Client: Which surface of the target does this nanobody cover? The target is a bacterial DUF3791 domain-containing protein.

Target sequence: MTDLKKKINYTVVCIAEFADRFDIAVKDAFNYLYKYQGIAFLKEHYDIEHTLSIDDAIDDLIIVCSNNGGYLK

Starting nanobody: EVQLVESGGGVVQPGGSLRLSCAASGFTFSEYIMYWYRQAAGIERELIASIDTDGHTLYVKSVKGRFTISRDNSENTMYLQMNSLRAEDTGLYYCATEPQYYRRSRRDLHWGQGTLVTVSS

This is the structural model for those sequences.
Amino acid sequence: MTDLKKKINYTVVCIAEFADRFDIAVKDAFNYLYKYQGIAFLKEHYDIEHTLSIDDAIDDLIIVCSNNGGYLK
Amino acid sequence: EVQLVESGGGVVQPGGSLRLSCAASGFTFSEYIMYWYRQAAGIERELIASIDTDGHTLYVKSVKGRFTISRDNSENTMYLQMNSLRAEDTGLYYCATEPQYYRRSRRDLHWGQGTLVTVSS
């Protein structure tokens, strides 16, 4: 699997798990993560984030989004 | 000081509608994110909808498509239009708020007093 495909697949998994954490639709989770710089964070920091547990990665996304105007916690 | 006052709760039959209001004062309303939470008996308060300072909304799955959150910054008021009400929607409904930016690491929401919604046949 190419590096790009790995990054895309990881991002999709994180969005789905984020949606499950907050009991929201996957599309709404994506829109939230995009607006509050969560998607950008995953792209920029893939090399570290994909080595963490999914729960730890979701915790990082919560923090990143909160620092950029987000409110889910 | 931040003040939030909910109104519009009442008794309604299943399938019915209610519109809740949250009147706000003591802060720059347009800079604050607004929330609706609900609390059923014996359960912790749960977030059900939010509207940010840009007007973007978010709903939990159990209310999405049935409830609509809105805000009127000129009247310092947030609303919740609740349609297709079900028995499980029964509970105390609270508005809550905080500044969207300049957050501390520990968040403290400001809460209203709550308005009771009862859905029963």

Consultant: It covers a helical face carrying D28, K35 and Y36, the neighbouring loop at D23 and I24, and the C-terminal stretch from S66 to K73. Numbering runs sequentially along each chain, without an antibody scheme. All structures and binding effects here are computed predictions, not experimental measurements.

The binder's I33, Y35, S50 and L58 gather around target Y71, while its D52 and D54 form salt bridges with target K35. From the binder's framework, K61 and K64 pair with target D23 and D28, respectively.

Client: What does S50Y, in the binder's CDR2, do?

Consultant: It ranks far worse than the start. The serine lies against target Y71 and hydrogen-bonds to it, whereas the tyrosine variant has no reliably predicted binding position. There is probably too little room for a second ring.

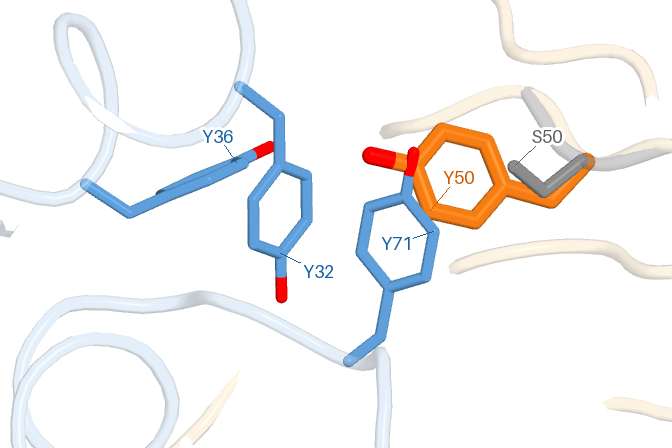
S50Y is overlaid on the earlier design's pose, with the old side chain in gray, the new one in orange and target Y32, Y36 and Y71 in blue. These views use one predicted model apiece and draw its polar contacts as dashes; some don't hold up in repeat predictions, and the text doesn't count them.

Client: And R107S, in CDR3?

Consultant: Predicted binding is improved, making this the best design so far. The arginine hydrogen-bonds to target S66 and rests against K73, while the serine makes no lasting contact. Removing a positive charge beside that lysine may be worth more than the lost contacts.

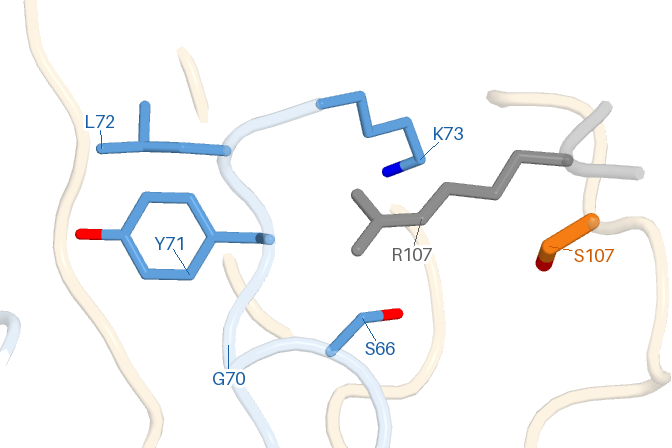
R107S is shown with target S66 and the stretch from G70 to K73.

Client: With R107S carried forward, how does Q100D in CDR3 fare?

Consultant: It is predicted to diminish binding sharply. The glutamine hydrogen-bonds to target Y36 and the backbone of G69, and with aspartate no dependable complex emerges. Aspartate is shorter and has no side-chain hydrogen to offer a backbone carbonyl, so it probably cannot link the two.

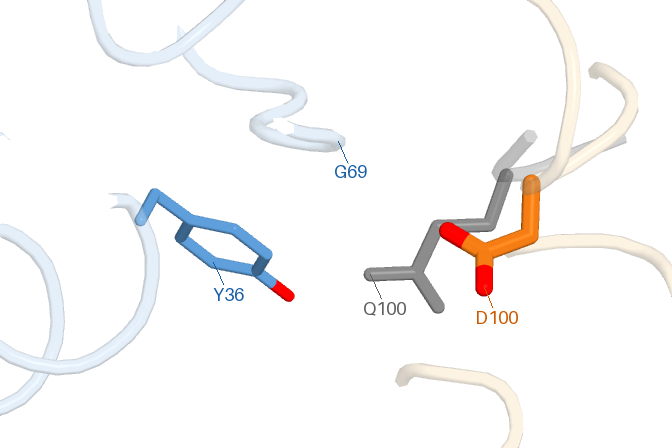
Q100D appears beside target Y36 and G69.

Client: What about the CDR2 swap H56F?

Consultant: It ranks far better and joins R107S in the best design so far. Histidine contacts only K35 on the target, including a hydrogen bond. Phenylalanine gives up that bond but lies across N31, Y32 and K35, and binder L58 shifts from target I24 to Y32. This patch of helix seems to suit a broad nonpolar ring.

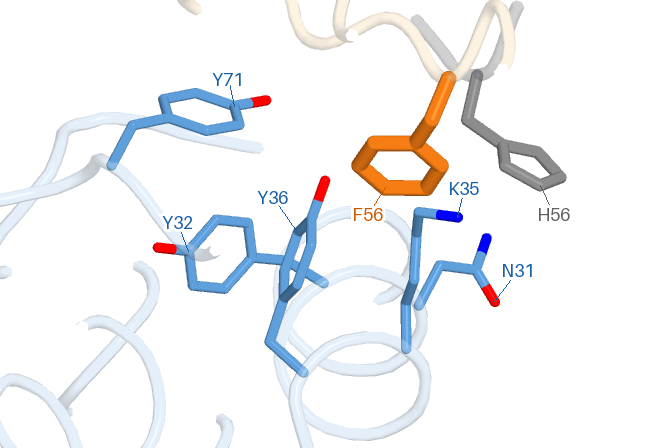
H56F is drawn with target N31, Y32, K35, Y36 and Y71.

Client: On that R107S/H56F design, what happens with Q100V?

Consultant: Predicted binding is greatly reduced. Valine keeps none of the glutamine's contacts with target Y36 and G69. The binder also loses its D52 salt bridge to target K35 and its Y101 contact with G69. As with aspartate, the likely problem is a short side chain without a hydrogen-bond donor.

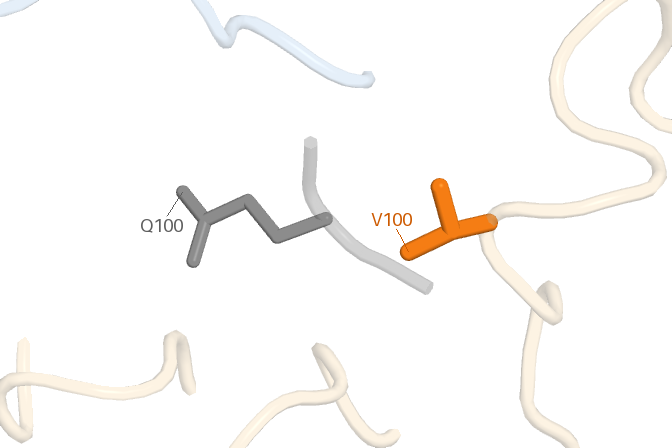
Q100V is shown with the old binder laid onto the new pose and no target residue near enough to draw.

Client: How does L58Y in CDR2 compare?

Consultant: It ranks far worse than the best design so far. The leucine nestles among target D28, Y32, Y71 and L72, but the tyrosine variant cannot be placed with confidence. A long, rigid ring may overfill that hollow.

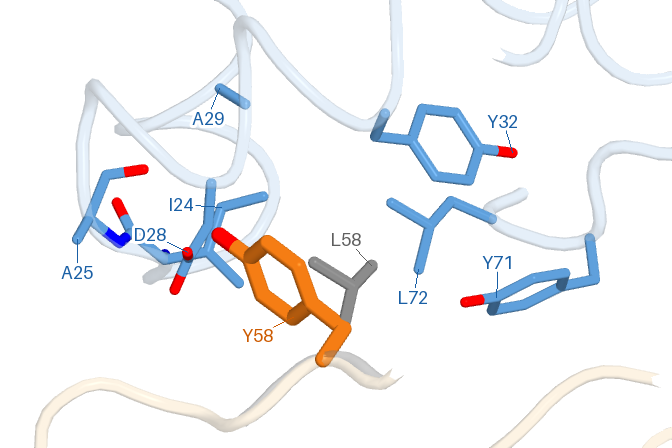
L58Y is superimposed on the earlier design's pose, among target residues including D28, Y32, Y71 and L72.

Client: And L58N at the same position?

Consultant: That swap is predicted to be very harmful. No convincing bound arrangement replaces the leucine's fit. Asparagine is close to leucine in size, so its polarity is the likelier trouble against the target's Y32, Y71 and L72.

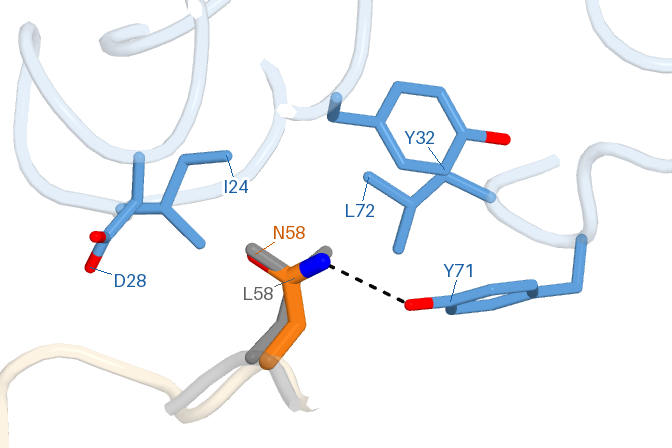
L58N is seen with target I24, D28, Y32, Y71 and L72.

Client: What does L58W give?

Consultant: It too ranks far worse. The complex is too uncertain to assign new contacts. Tryptophan offers plenty of nonpolar surface, but presumably needs more room than the leucine leaves.

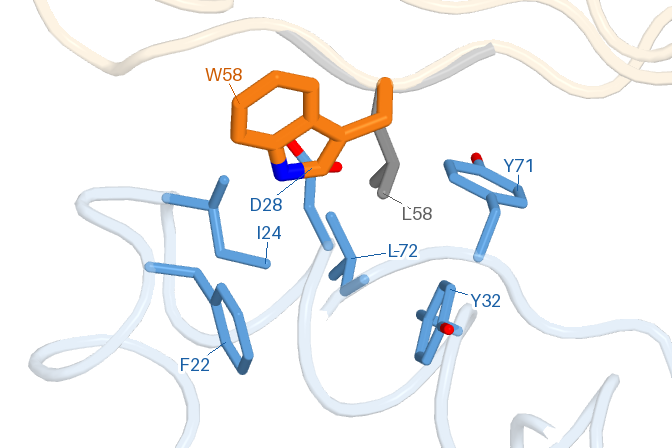
L58W is laid onto the earlier design's pose near target F22, I24, D28, Y32, Y71 and L72.

Client: And L58M?

Consultant: Predicted binding is reduced, though less severely. Methionine keeps target D28 and Y32 and adds I24, but lets go of Y71 and L72. A flexible nonpolar chain seems to fit, while leucine's branched shape may better connect the target's helix with its tail. L58 stays.

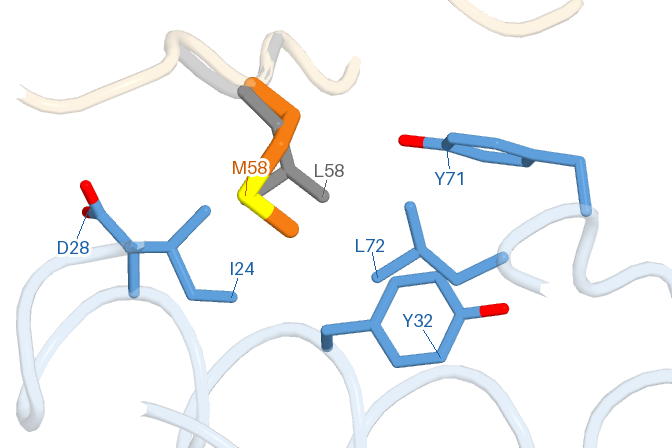
Target I24, D28, Y32, Y71 and L72 are drawn around L58M.

Client: Returning to binder position 56, what about F56R?

Consultant: It is predicted to diminish binding greatly. Phenylalanine covers target N31, Y32 and K35, whereas the arginine variant finds no trustworthy placement. Losing the ring and bringing a positive charge close to K35 could both contribute.

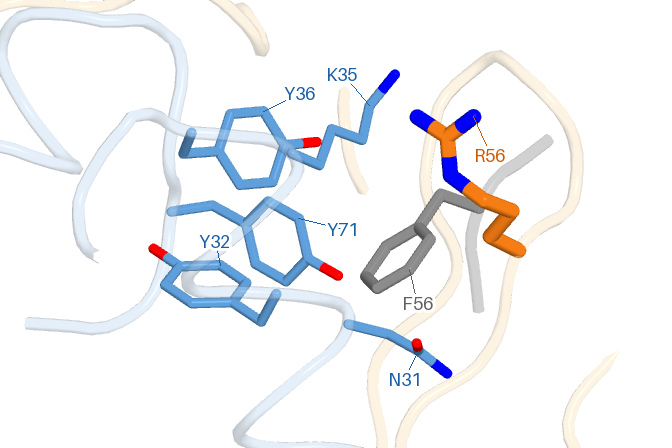
F56R is pictured with target N31, Y32, K35, Y36 and Y71.

Client: How does the trial of E98R in CDR3 turn out?

Consultant: It ranks far worse. In the best design so far, the glutamate forms a salt bridge with target K73. Arginine reaches target Y71 and hydrogen-bonds to the G70 backbone, but sets a positive charge next to K73. Binder R103 also loses its bond to G70, and Q100 its packing against G69. The charge reversal probably outweighs the new contacts.

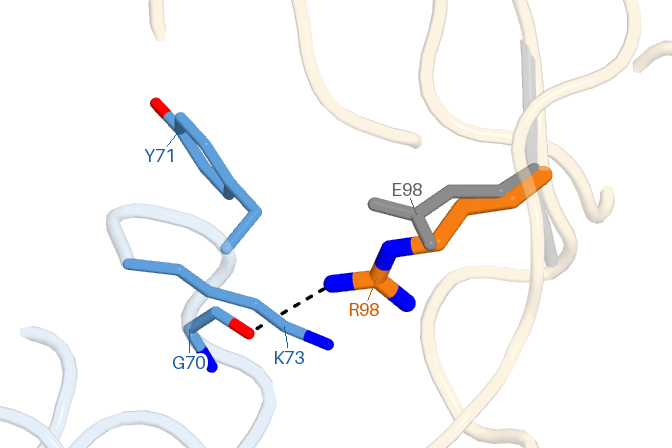
E98R is displayed alongside target G70, Y71 and K73.

Client: What is the prediction for S50K in CDR2?

Consultant: Predicted binding is much reduced. The serine's hydrogen bond and close fit with target Y71 give way to an ill-defined complex. Lysine and tyrosine differ chemically but are both large, which suggests that size is limiting here.

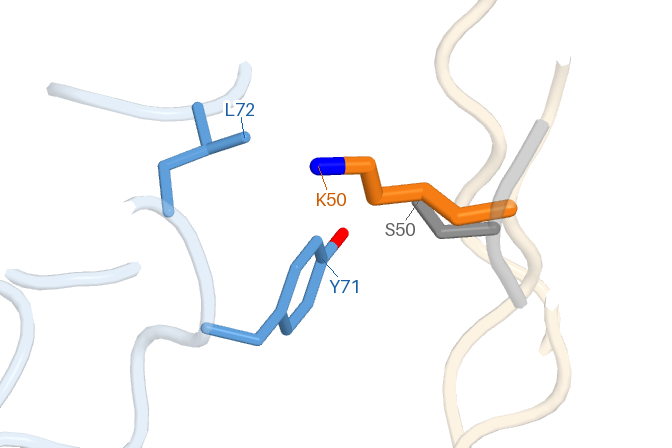
S50K is shown next to target Y71 and L72.

Client: And Y59V, also in CDR2?

Consultant: It is predicted to be harmless, ranking about the same, and is not carried forward. Either side chain only grazes target I24 and D28, which may explain the tolerance. Binder K64 gains a contact with target A25, to no evident benefit.

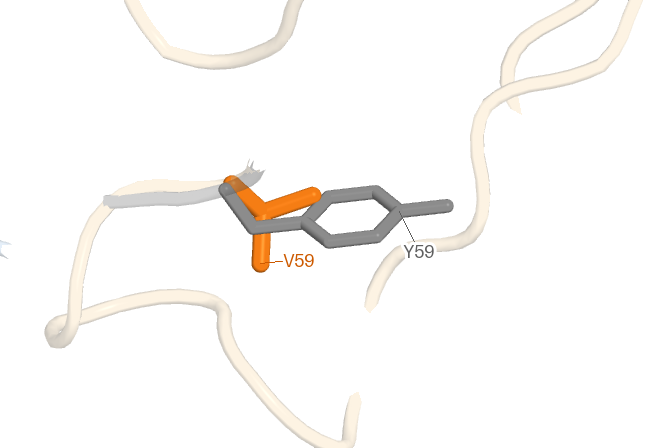
Y59V appears with no target residue close enough to be drawn.

Client: What does F56I do?

Consultant: It ranks far worse. Where phenylalanine spans target N31, Y32 and K35, isoleucine merely brushes K35. Binder L58 also loses target D28, Y71 and L72 while picking up I24. Being nonpolar is apparently not enough at position 56, where the ring's flatness and reach seem to matter.

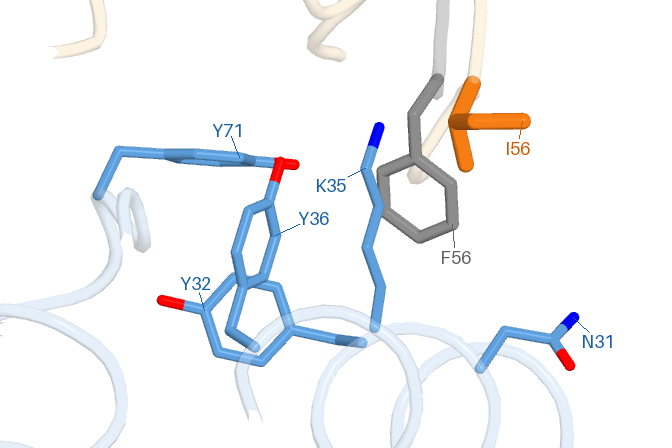
F56I is drawn near target N31, Y32, K35, Y36 and Y71.

Client: How about R104E in CDR3?

Consultant: Predicted binding is essentially unchanged, and R104 stays. Neither residue holds a steady contact with the target, which is probably why this charge reversal is tolerated. Binder L58 trades target Y32 for I24.

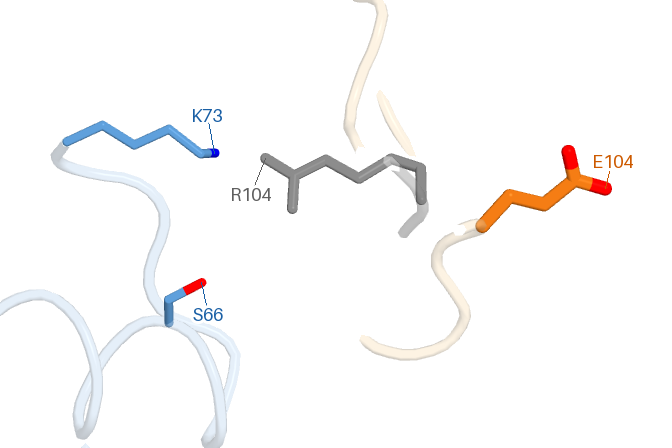
R104E is pictured with target S66 and K73.

Client: And next door, R103F?

Consultant: It ranks about the same and is not kept. The arginine hydrogen-bonds to the backbone of target S66 and G70 but sits near the like-charged K73. Phenylalanine makes no persistent contact, and binder L58 loses target Y32. Binder R104 takes over the bond to G70, however, and that, together with less repulsion, may offset the losses.

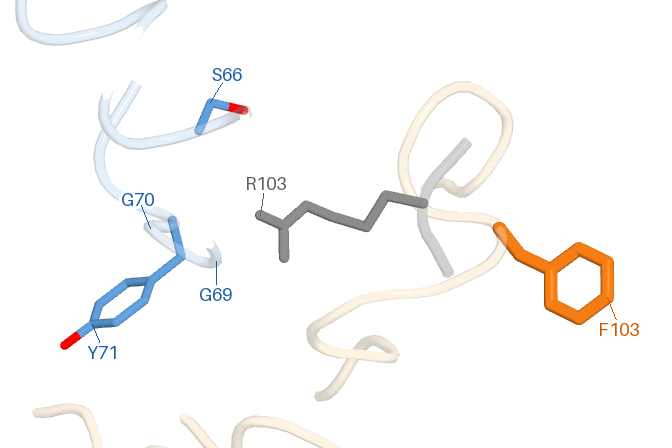
R103F is seen with target S66, G69, G70 and Y71.

Client: What happens with Y35F in the binder's CDR1?

Consultant: It is predicted to be harmful. Both rings lie against target Y71, yet the binder loses contacts elsewhere: D52 with target K35, L58 with Y32 and Q100 with Y36. The hydroxyl may help position the binder's loops, although its direct contacts do not explain the result.

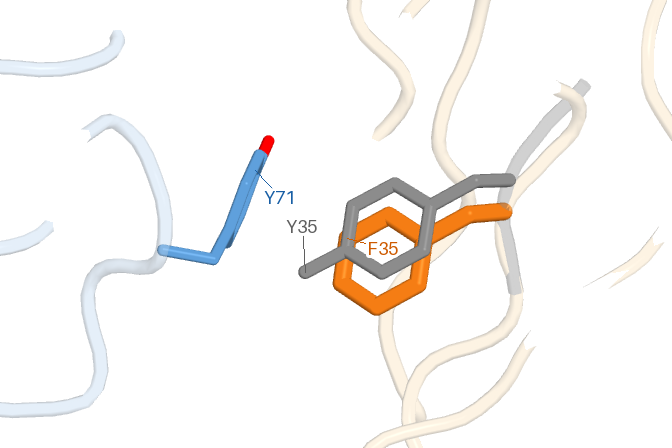
Y35F is shown beside target Y71.

Client: And R106S in CDR3?

Consultant: Predicted binding is about unchanged, so the swap is left out. The arginine only skims target K73 and the serine has no stable contact, so little seems to be at stake.

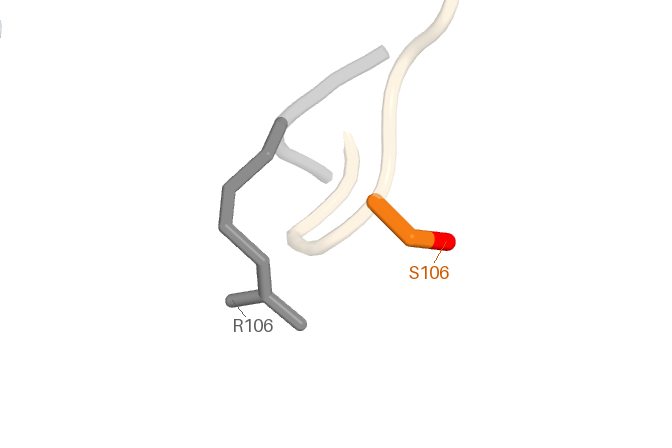
R106S is shown with the old binder overlaid on the new pose and no target residue within drawing range.

Client: Which design is best overall?

Consultant: H56F/R107S, which ranks far better than the start and has a confidently predicted interface.

Its sequence is: EVQLVESGGGVVQPGGSLRLSCAASGFTFSEYIMYWYRQAAGIERELIASIDTDGFTLYVKSVKGRFTISRDNSENTMYLQMNSLRAEDTGLYYCATEPQYYRRSRSDLHWGQGTLVTVSS

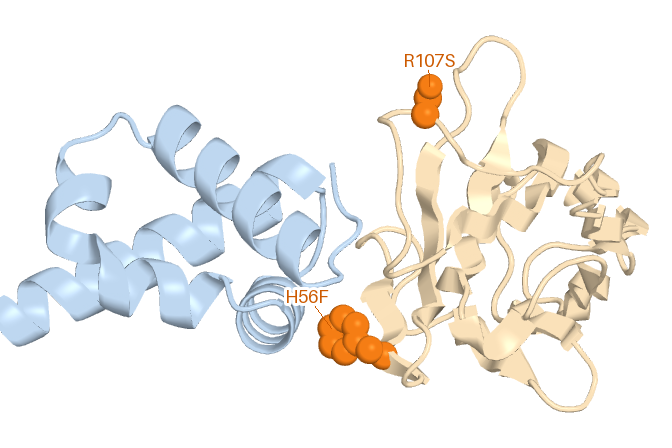
The whole final complex has the target in pale blue, the binder in pale orange and the H56F/R107S side chains as orange spheres.

Client: So what does this target want from a binder?

Consultant: The predictions favor a closely fitted core: phenylalanine at binder position 56 against target N31, Y32 and K35, leucine at 58 between the helix and the tail, and a small serine at 50 and tyrosine at 35 against target Y71. Around it, they favor glutamine at 100 to link target Y36 and G69, and an acidic residue at 98 facing K73. The binder's D52, D54 and K64 also keep complementary charges at the interface, though no trial tests them.

They disfavor bulk at binder position 50, large rings or a polar amide at 58, arginine or isoleucine at 56, and shorter side chains at 100. Arginine at 98 or 107, near target K73, is also best avoided, with serine preferred at 107. Binder positions 59, 103, 104 and 106 each tolerate the one swap tried and look like the freest places to vary.